A tryptophan, set in a helix between an arginine and a lysine, is the most distinctive residue of this site on an AlpA family phage regulatory protein from Acinetobacter.

Target sequence: MQYSVQQNDNVESATLPKTGYTSLNDMLPHLPIKRSTVWKWVKDGRFPVPVKIHTLTRWRCVEIHAWLNQYADTGACNGGV

Starting nanobody, the binder: EVQLVESGGGVVQPGGSLRLSCAASGFTISDYVLYWYRQAAGIERELIASISSGGGTNYVDSVKGRFTISRDNSENTMYLQMNSLRAEDTGLYYCAAAYVLDEDDGDVESYWGQGTLVTVSS

Modelled complex:
């Protein structure tokens, strides 16, 4: 039985996993900041520290989710523009 | 080689205080951003405090006003002063250090300690 038949790439690829590791490229669509801001905020201590897995730079998904909860804690009531 | 070693953990009653230390060897902390994380049982670790190379500090709301991060570059050591401790502060406390080598290539050095246990229990 092959699982890929009906799992044709169009499911959960748009969501940040709840556990495990993610790359910068994979997490960026879920962040309210740009790639360069990620690095600036790492250097300022305002973003979770990445880990190296062999030569790959990764973040733990749970740390990213925790960070997002703090960042978006007030939930934007739309004050307009 | 490179090491971060936490110390100062222990058992303390609610309302008590502890001071954690994170001693670095094999590298100099001066240019590194330094972090404290904590991990409660059954929960993934979370960033709770950080201090940049320039001395700027950040805290999560749950510890702000109670915990103070500091660094002593001459001793190659970071500290976390924890006051007004609560049962929910119980956990394993890790220090970490990071230096961004190249933002364009996404190259970073990061190091982690093994943790020191803090138990807040009556």
């Amino acid at each position: 039985m092959q699982y890929s038949v009906q799992q044709n790439d169009n499911v959960e690829s748009a969501t940040l996993p709840k556990t495990g590791y993610t790359s910068l490229n994979d997490m960026l669509p879920h962040l309210p900041i740009k790639r360069s801001t990620v690095w600036k905020w790492v250097k300022d201590g305002r973003f979770p520290v990445p880990v190296k897995i062999h030569t790959l730079t990764r973040w733990r998904c749970v740390e990213i989710h925790a960070w997002l909860n703090q960042y978006a804690d007030t939930g934007a009531c739309n004050g307009g523009v | 080689e490179v090491q971060l070693v936490e110390s100062g953990g222990g058992v303390v009653q609610p309302g008590g205080s502890l001071r954690l230390s994170c001693a670095a060897s094999g590298f100099t902390i001066s240019d590194y951003v330094l972090y404290w994380y904590r991990q409660a049982a059954g929960i993934e670790r979370e960033l709770i405090a950080s201090i940049s190379s320039g001395g700027g500090t950040n805290y999560v709301d749950s510890v702000k006003g109670r915990f103070t991060i500091s660094r002593d570059n001459s001793e190659n050591t970071m500290y976390l002063q924890m006051n007004s401790l609560r049962a929910e502060d119980t956990g394993l406390y890790y220090c970490a250090a990071a230096y961004v080598l190249d933002e364009d290539d996404g190259d970073v050095e990061s190091y982690w300690g093994q943790g020191t246990l803090v138990t807040v229990s009556s």

All structures here are modelled, so every effect on binding is a prediction, not a measurement. Numbering is sequential along each chain, and residues are the binder's unless marked as the target's. Each variant is made from the incumbent, the best design so far.

Problem: True or false: G106N would outperform the starting design in binding the target.

Solution: True, by prediction, and it becomes the incumbent. In CDR3, G106 offers only a backbone hydrogen bond to target T57. Asparagine keeps it, hydrogen-bonds to target R35 and rests against the tryptophan, target W39. Its amide probably helps by reaching partners that glycine cannot.

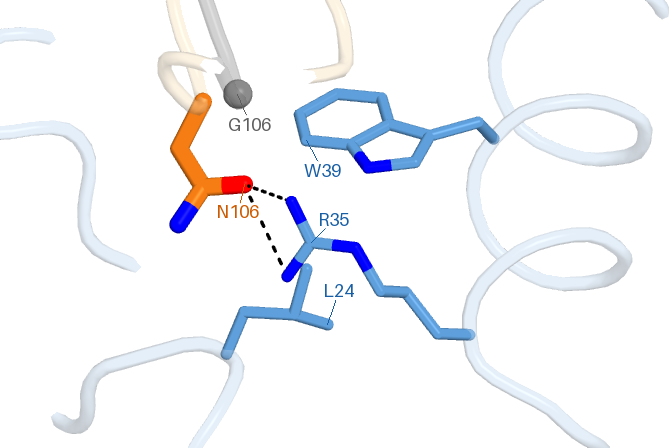
G106N, with the old residue gray, the new one orange and target L24, R35 and W39 blue. These views use one predicted model apiece and draw its polar contacts as dashes; the text goes by what most predictions agree on, which may be fewer bonds.

Problem: Assuming S50Y were built, would it beat the incumbent?

Solution: Probably not; it is predicted to fall far short. In CDR2, S50 lies against target G45 and hydrogen-bonds to its backbone. The variant cannot be placed reliably, perhaps because a ring is too bulky for so close an approach.

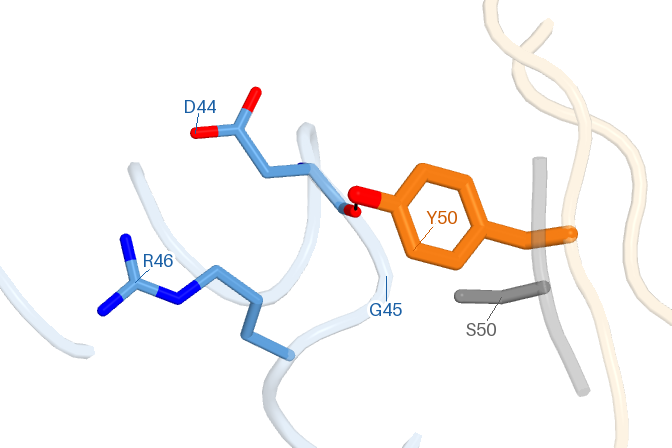
S50Y beside target D44, G45 and R46.

Problem: Does S110T compromise recognition of the target?

Solution: No, predicted recognition is about the same, and the incumbent stays. Serine's hydrogen bond to the backbone of target P50 gives way to packing on that proline. This may offset the losses, which include the salt bridge from R45 to target E63.

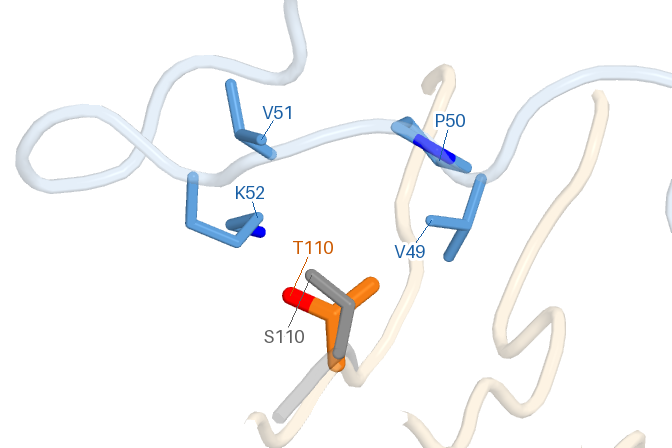
S110T beside target V49, P50, V51 and K52.

Problem: True or false: D102S with V108A would outperform the incumbent.

Solution: True, as modelled, and both carry forward. Position 102 has no steady contact before or after. A108 still packs against target W39 and P50, and trades packing on target T57 for a backbone hydrogen bond, while D107 also bonds to that threonine. A smaller side chain may let the loop settle closer, but neither mutation is tested alone.

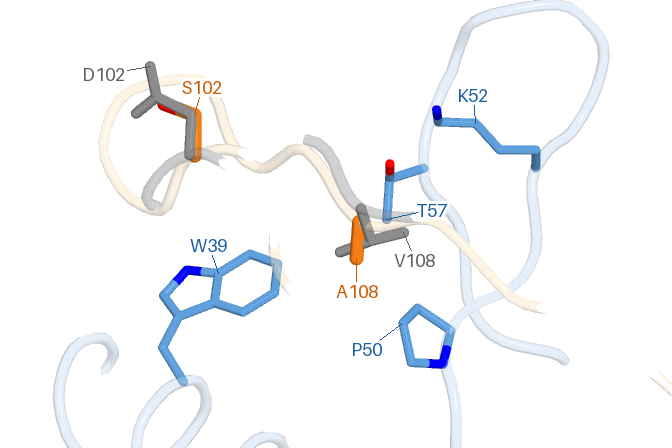
V108A and D102S, with target W39, P50, K52 and T57.

Problem: If V33Y were built on this incumbent, would it bind more strongly?

Solution: Probably not; predicted binding is far worse, so valine stays. V33 in CDR1 leans on target K43. The tyrosine variant yields no trustworthy pose, leaving no contacts to explain the drop.

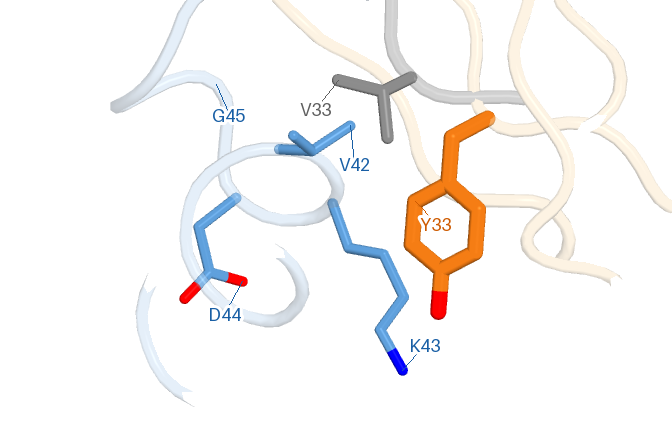
V33Y beside target V42, K43, D44 and G45.

Problem: Does A98L with D107L compromise recognition?

Solution: Yes, predicted recognition suffers, and both are dropped. L98 packs against target V42 and P50, where alanine made little contact. L107, however, gives up aspartate's salt bridge to target K52 and hydrogen bond to target T57, and CDR2 loses contacts too. These losses plausibly outweigh the added packing.

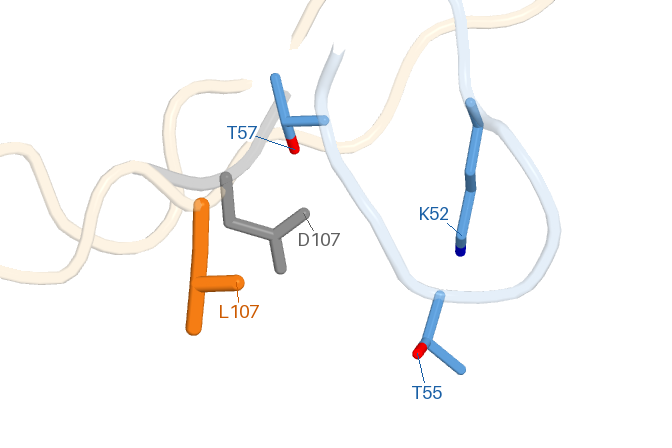
D107L beside target K52, T55 and T57.

Problem: True or false: Y35M with N58D would outperform the incumbent.

Solution: False, it is expected to underperform badly. M35 still touches target V49, but loses tyrosine's packing on target G45 and hydrogen bond to the backbone of target V42. D58 loses asparagine's bond to the backbone of target D44. Either mutation could be responsible, since neither new side chain normally donates hydrogen bonds.

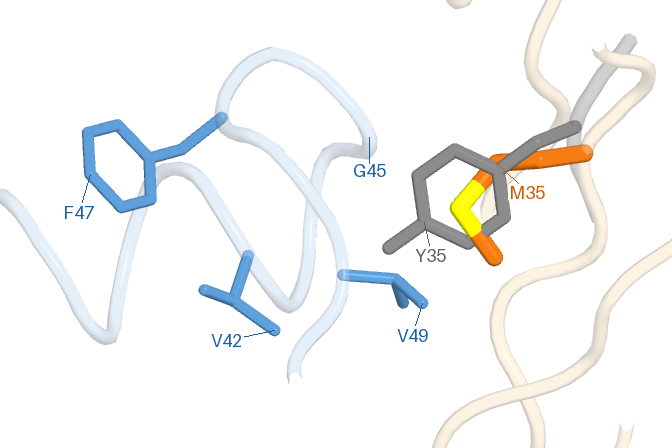
Y35M beside target V42, G45, F47 and V49.

Problem: Assuming E103D were built, would it beat the incumbent?

Solution: Probably not; it falls short in the prediction. Aspartate keeps the salt bridge to target K43 but loses glutamate's packing on target W39 and backbone bond to target R35. Charge alone seems insufficient: glutamate's extra methylene may be what lets it lie along the ring.

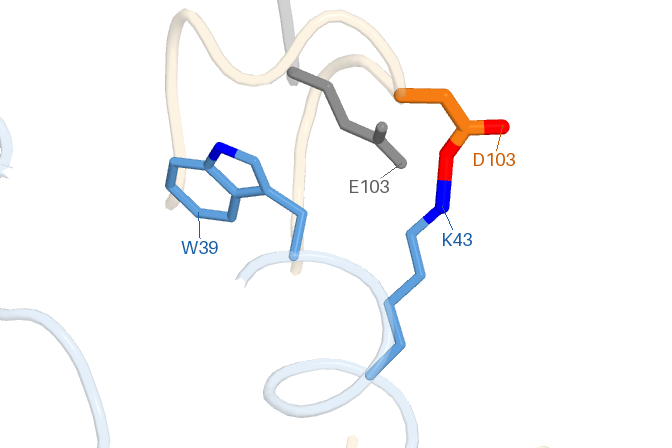
E103D beside target W39 and K43.

Problem: Does A96I with A98V compromise recognition?

Solution: No, predicted recognition improves, and both join the incumbent. The alanines only graze the target, whereas I96 packs against target V49 and V98 against target V49 and P50. Branched side chains probably fill spare room over this nonpolar patch, though their separate shares are unknown.

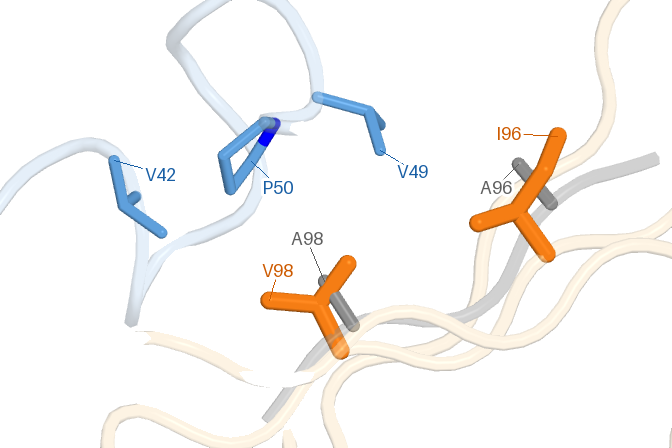
A96I and A98V, with target V42, V49 and P50.

Problem: True or false: N106G with A108V would outperform the incumbent.

Solution: False, restoring these starting residues weakens predicted binding. Glycine forfeits asparagine's packing on target L24 and hydrogen bonds to target N25 and R35. Valine adds packing on target P50 and T57, but neighbouring D107 and S110 lose hydrogen bonds. The polar network appears to be worth more than the extra bulk.

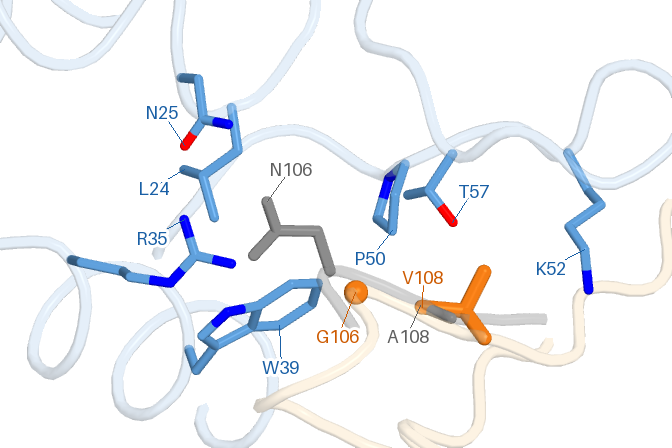
N106G and A108V, with target L24, N25, R35, W39, P50, K52 and T57.

Problem: Were E103F built, would it beat the incumbent?

Solution: Probably not; it is computed to be far worse, with no dependable pose. Phenylalanine might seem a natural partner for target W39, but it cannot replace glutamate's salt bridge to target K43, a likely part of the cost.

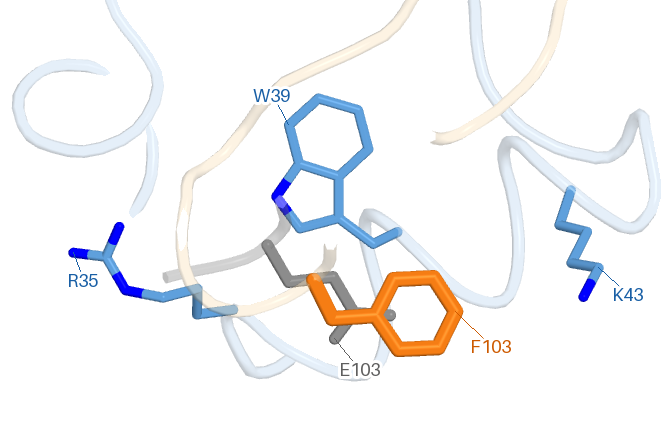
E103F beside target R35, W39 and K43.

Problem: Does S110E compromise recognition?

Solution: Yes, modelled recognition weakens, so serine stays. Glutamate exchanges the hydrogen bond to target P50's backbone for one to target K52's, and packs on target V51 and K52 without forming a salt bridge. W112 loses its packing on target V49 and V51, suggesting that the longer side chain disturbs its neighbours.

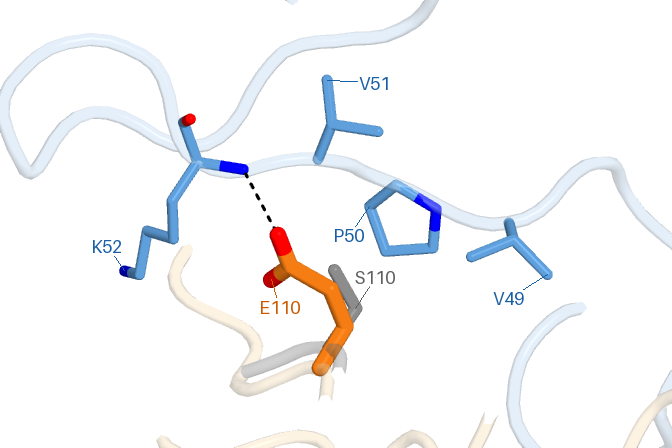
S110E beside target V49, P50, V51 and K52.

Problem: True or false: E103G with N106L would outperform the incumbent.

Solution: False, it is predicted to trail by a wide margin. Glycine loses glutamate's hold on target R35, W39 and K43. Leucine touches target W39 but cannot make asparagine's hydrogen bonds to target N25 and R35. Both losses probably count.

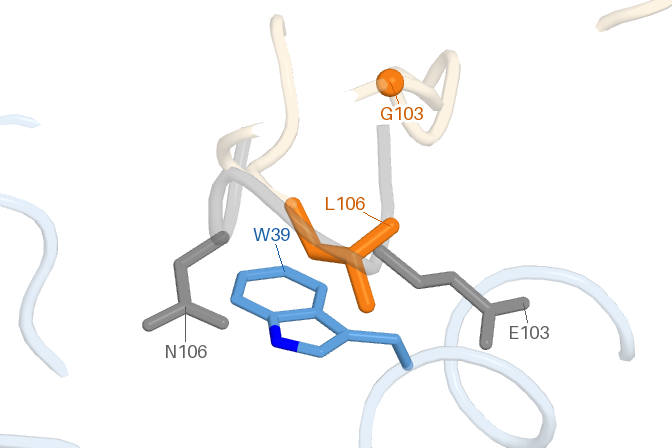
E103G and N106L near target W39, with the old binder laid onto the new pose.

Problem: If V33Y were built on the present incumbent, would it bind more strongly?

Solution: Most likely, yes; predicted binding improves and tyrosine is kept. Like valine, it packs on target K43. Nearby, Y35 gains packing on target V42, L47 meets target G45, and S50 shifts its hydrogen bond from the backbone of target G45 to that of target D44. The same mutation fares far worse without I96 and V98, so its value appears to depend on them, though the contacts do not show how.

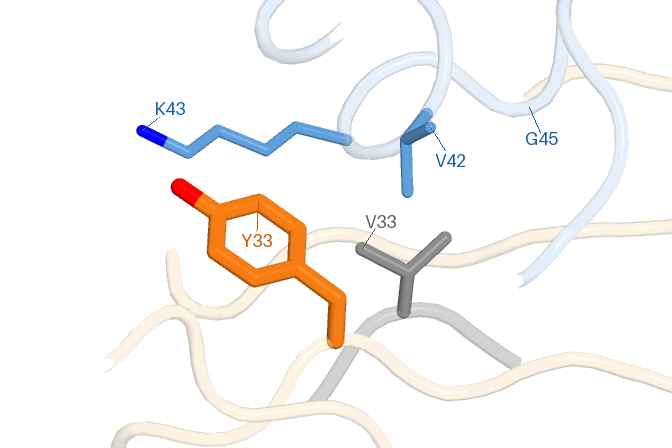
V33Y beside target V42, K43 and G45.

Problem: Does N58E with E103F compromise recognition?

Solution: Yes, severely in the prediction, and neither is kept. In the incumbent, N58 bonds to the backbone of target G45 and E103 pairs with target K43. The variant has no reliable pose, as with E103F alone earlier, so little can be concluded about N58E.

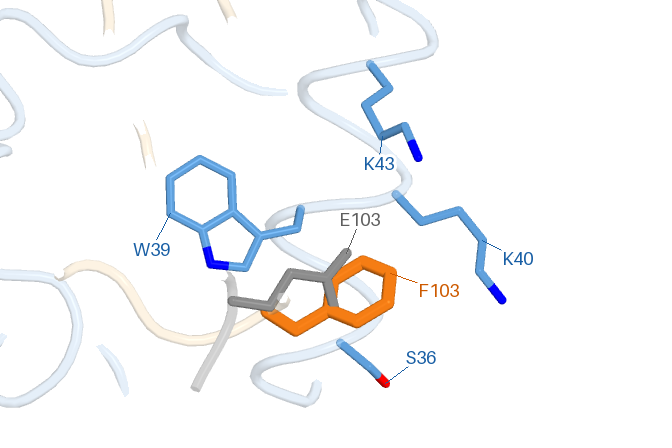
E103F beside target S36, W39, K40 and K43.

Problem: True or false: Y35L would outperform the incumbent.

Solution: False, its predicted binding is far poorer and its placement uncertain. Y35 packs against target V42 and V49 while bonding to the former's backbone. Leucine is hydrophobic too, but presumably suffers from having less reach and no hydroxyl.

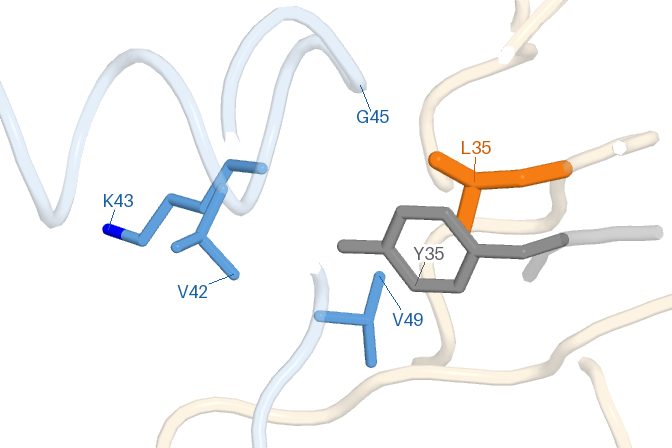
Y35L beside target V42, K43, G45 and V49.

Problem: Assuming Y35R with E103D were built, would it beat the incumbent?

Solution: Probably not; it is expected to fall far short, and no credible pose emerges. Arginine would bring charge to the target valines that Y35 covers, while aspartate shortens the side chain lying on target W39. Both may hurt.

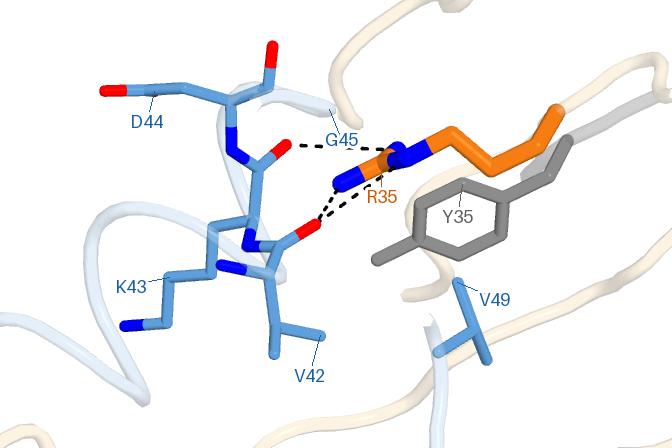
Y35R beside target V42, K43, D44, G45 and V49.

Problem: Does Y35M with S50Y compromise recognition?

Solution: Yes, predicted recognition drops sharply, and the incumbent stands. The pair replaces side chains that hydrogen-bond to the backbone of target V42 and D44. With the pose unresolved, blame cannot be divided, though each mutation also appears in an earlier, much poorer variant.

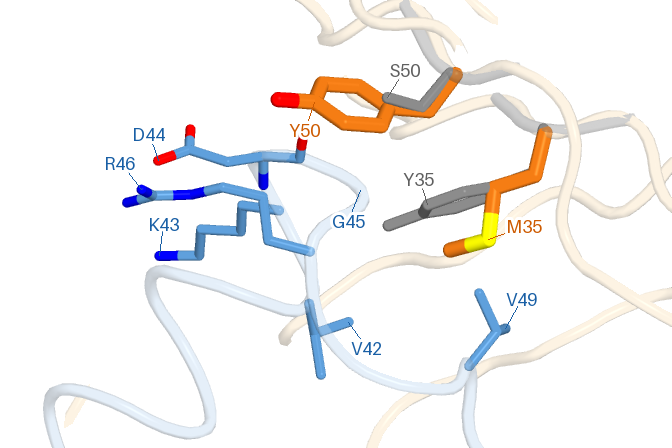
Y35M and S50Y near target V42, D44, G45 and V49, with the variant laid onto the earlier design's pose.

The best design overall carries V33Y, A96I, A98V, D102S, G106N and V108A. Its interface is modelled with confidence, and it is predicted to bind far better than the start.

Final sequence: EVQLVESGGGVVQPGGSLRLSCAASGFTISDYYLYWYRQAAGIERELIASISSGGGTNYVDSVKGRFTISRDNSENTMYLQMNSLRAEDTGLYYCIAVYVLSEDDNDAESYWGQGTLVTVSS

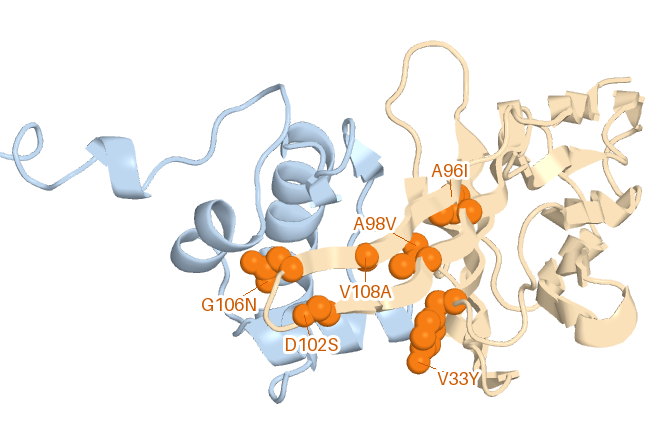
The whole final complex, with the target pale blue, the binder pale orange and side chains that differ from the start as orange spheres.

The predictions favor a binder that surrounds target W39 with both packing and polar contacts: glutamate at 103 to span the ring and reach target K43, and asparagine at 106 for target N25 and R35. They also favor aspartate at 107 for target K52 and alanine at 108, though these are tested only in paired mutations.

Along target V42 to P50, they favor tyrosine at 35, branched nonpolar residues at 96 and 98 and, with those in place, tyrosine at 33. Small hydroxyl-bearing side chains suit 50 and 110, close to the target backbone. Framework Y37, E44, R45 and W112 also contact the target but go untested. The changes to avoid are replacing Y35, shortening or neutralizing E103, removing the amide at 106, and putting large side chains at 50 or 110.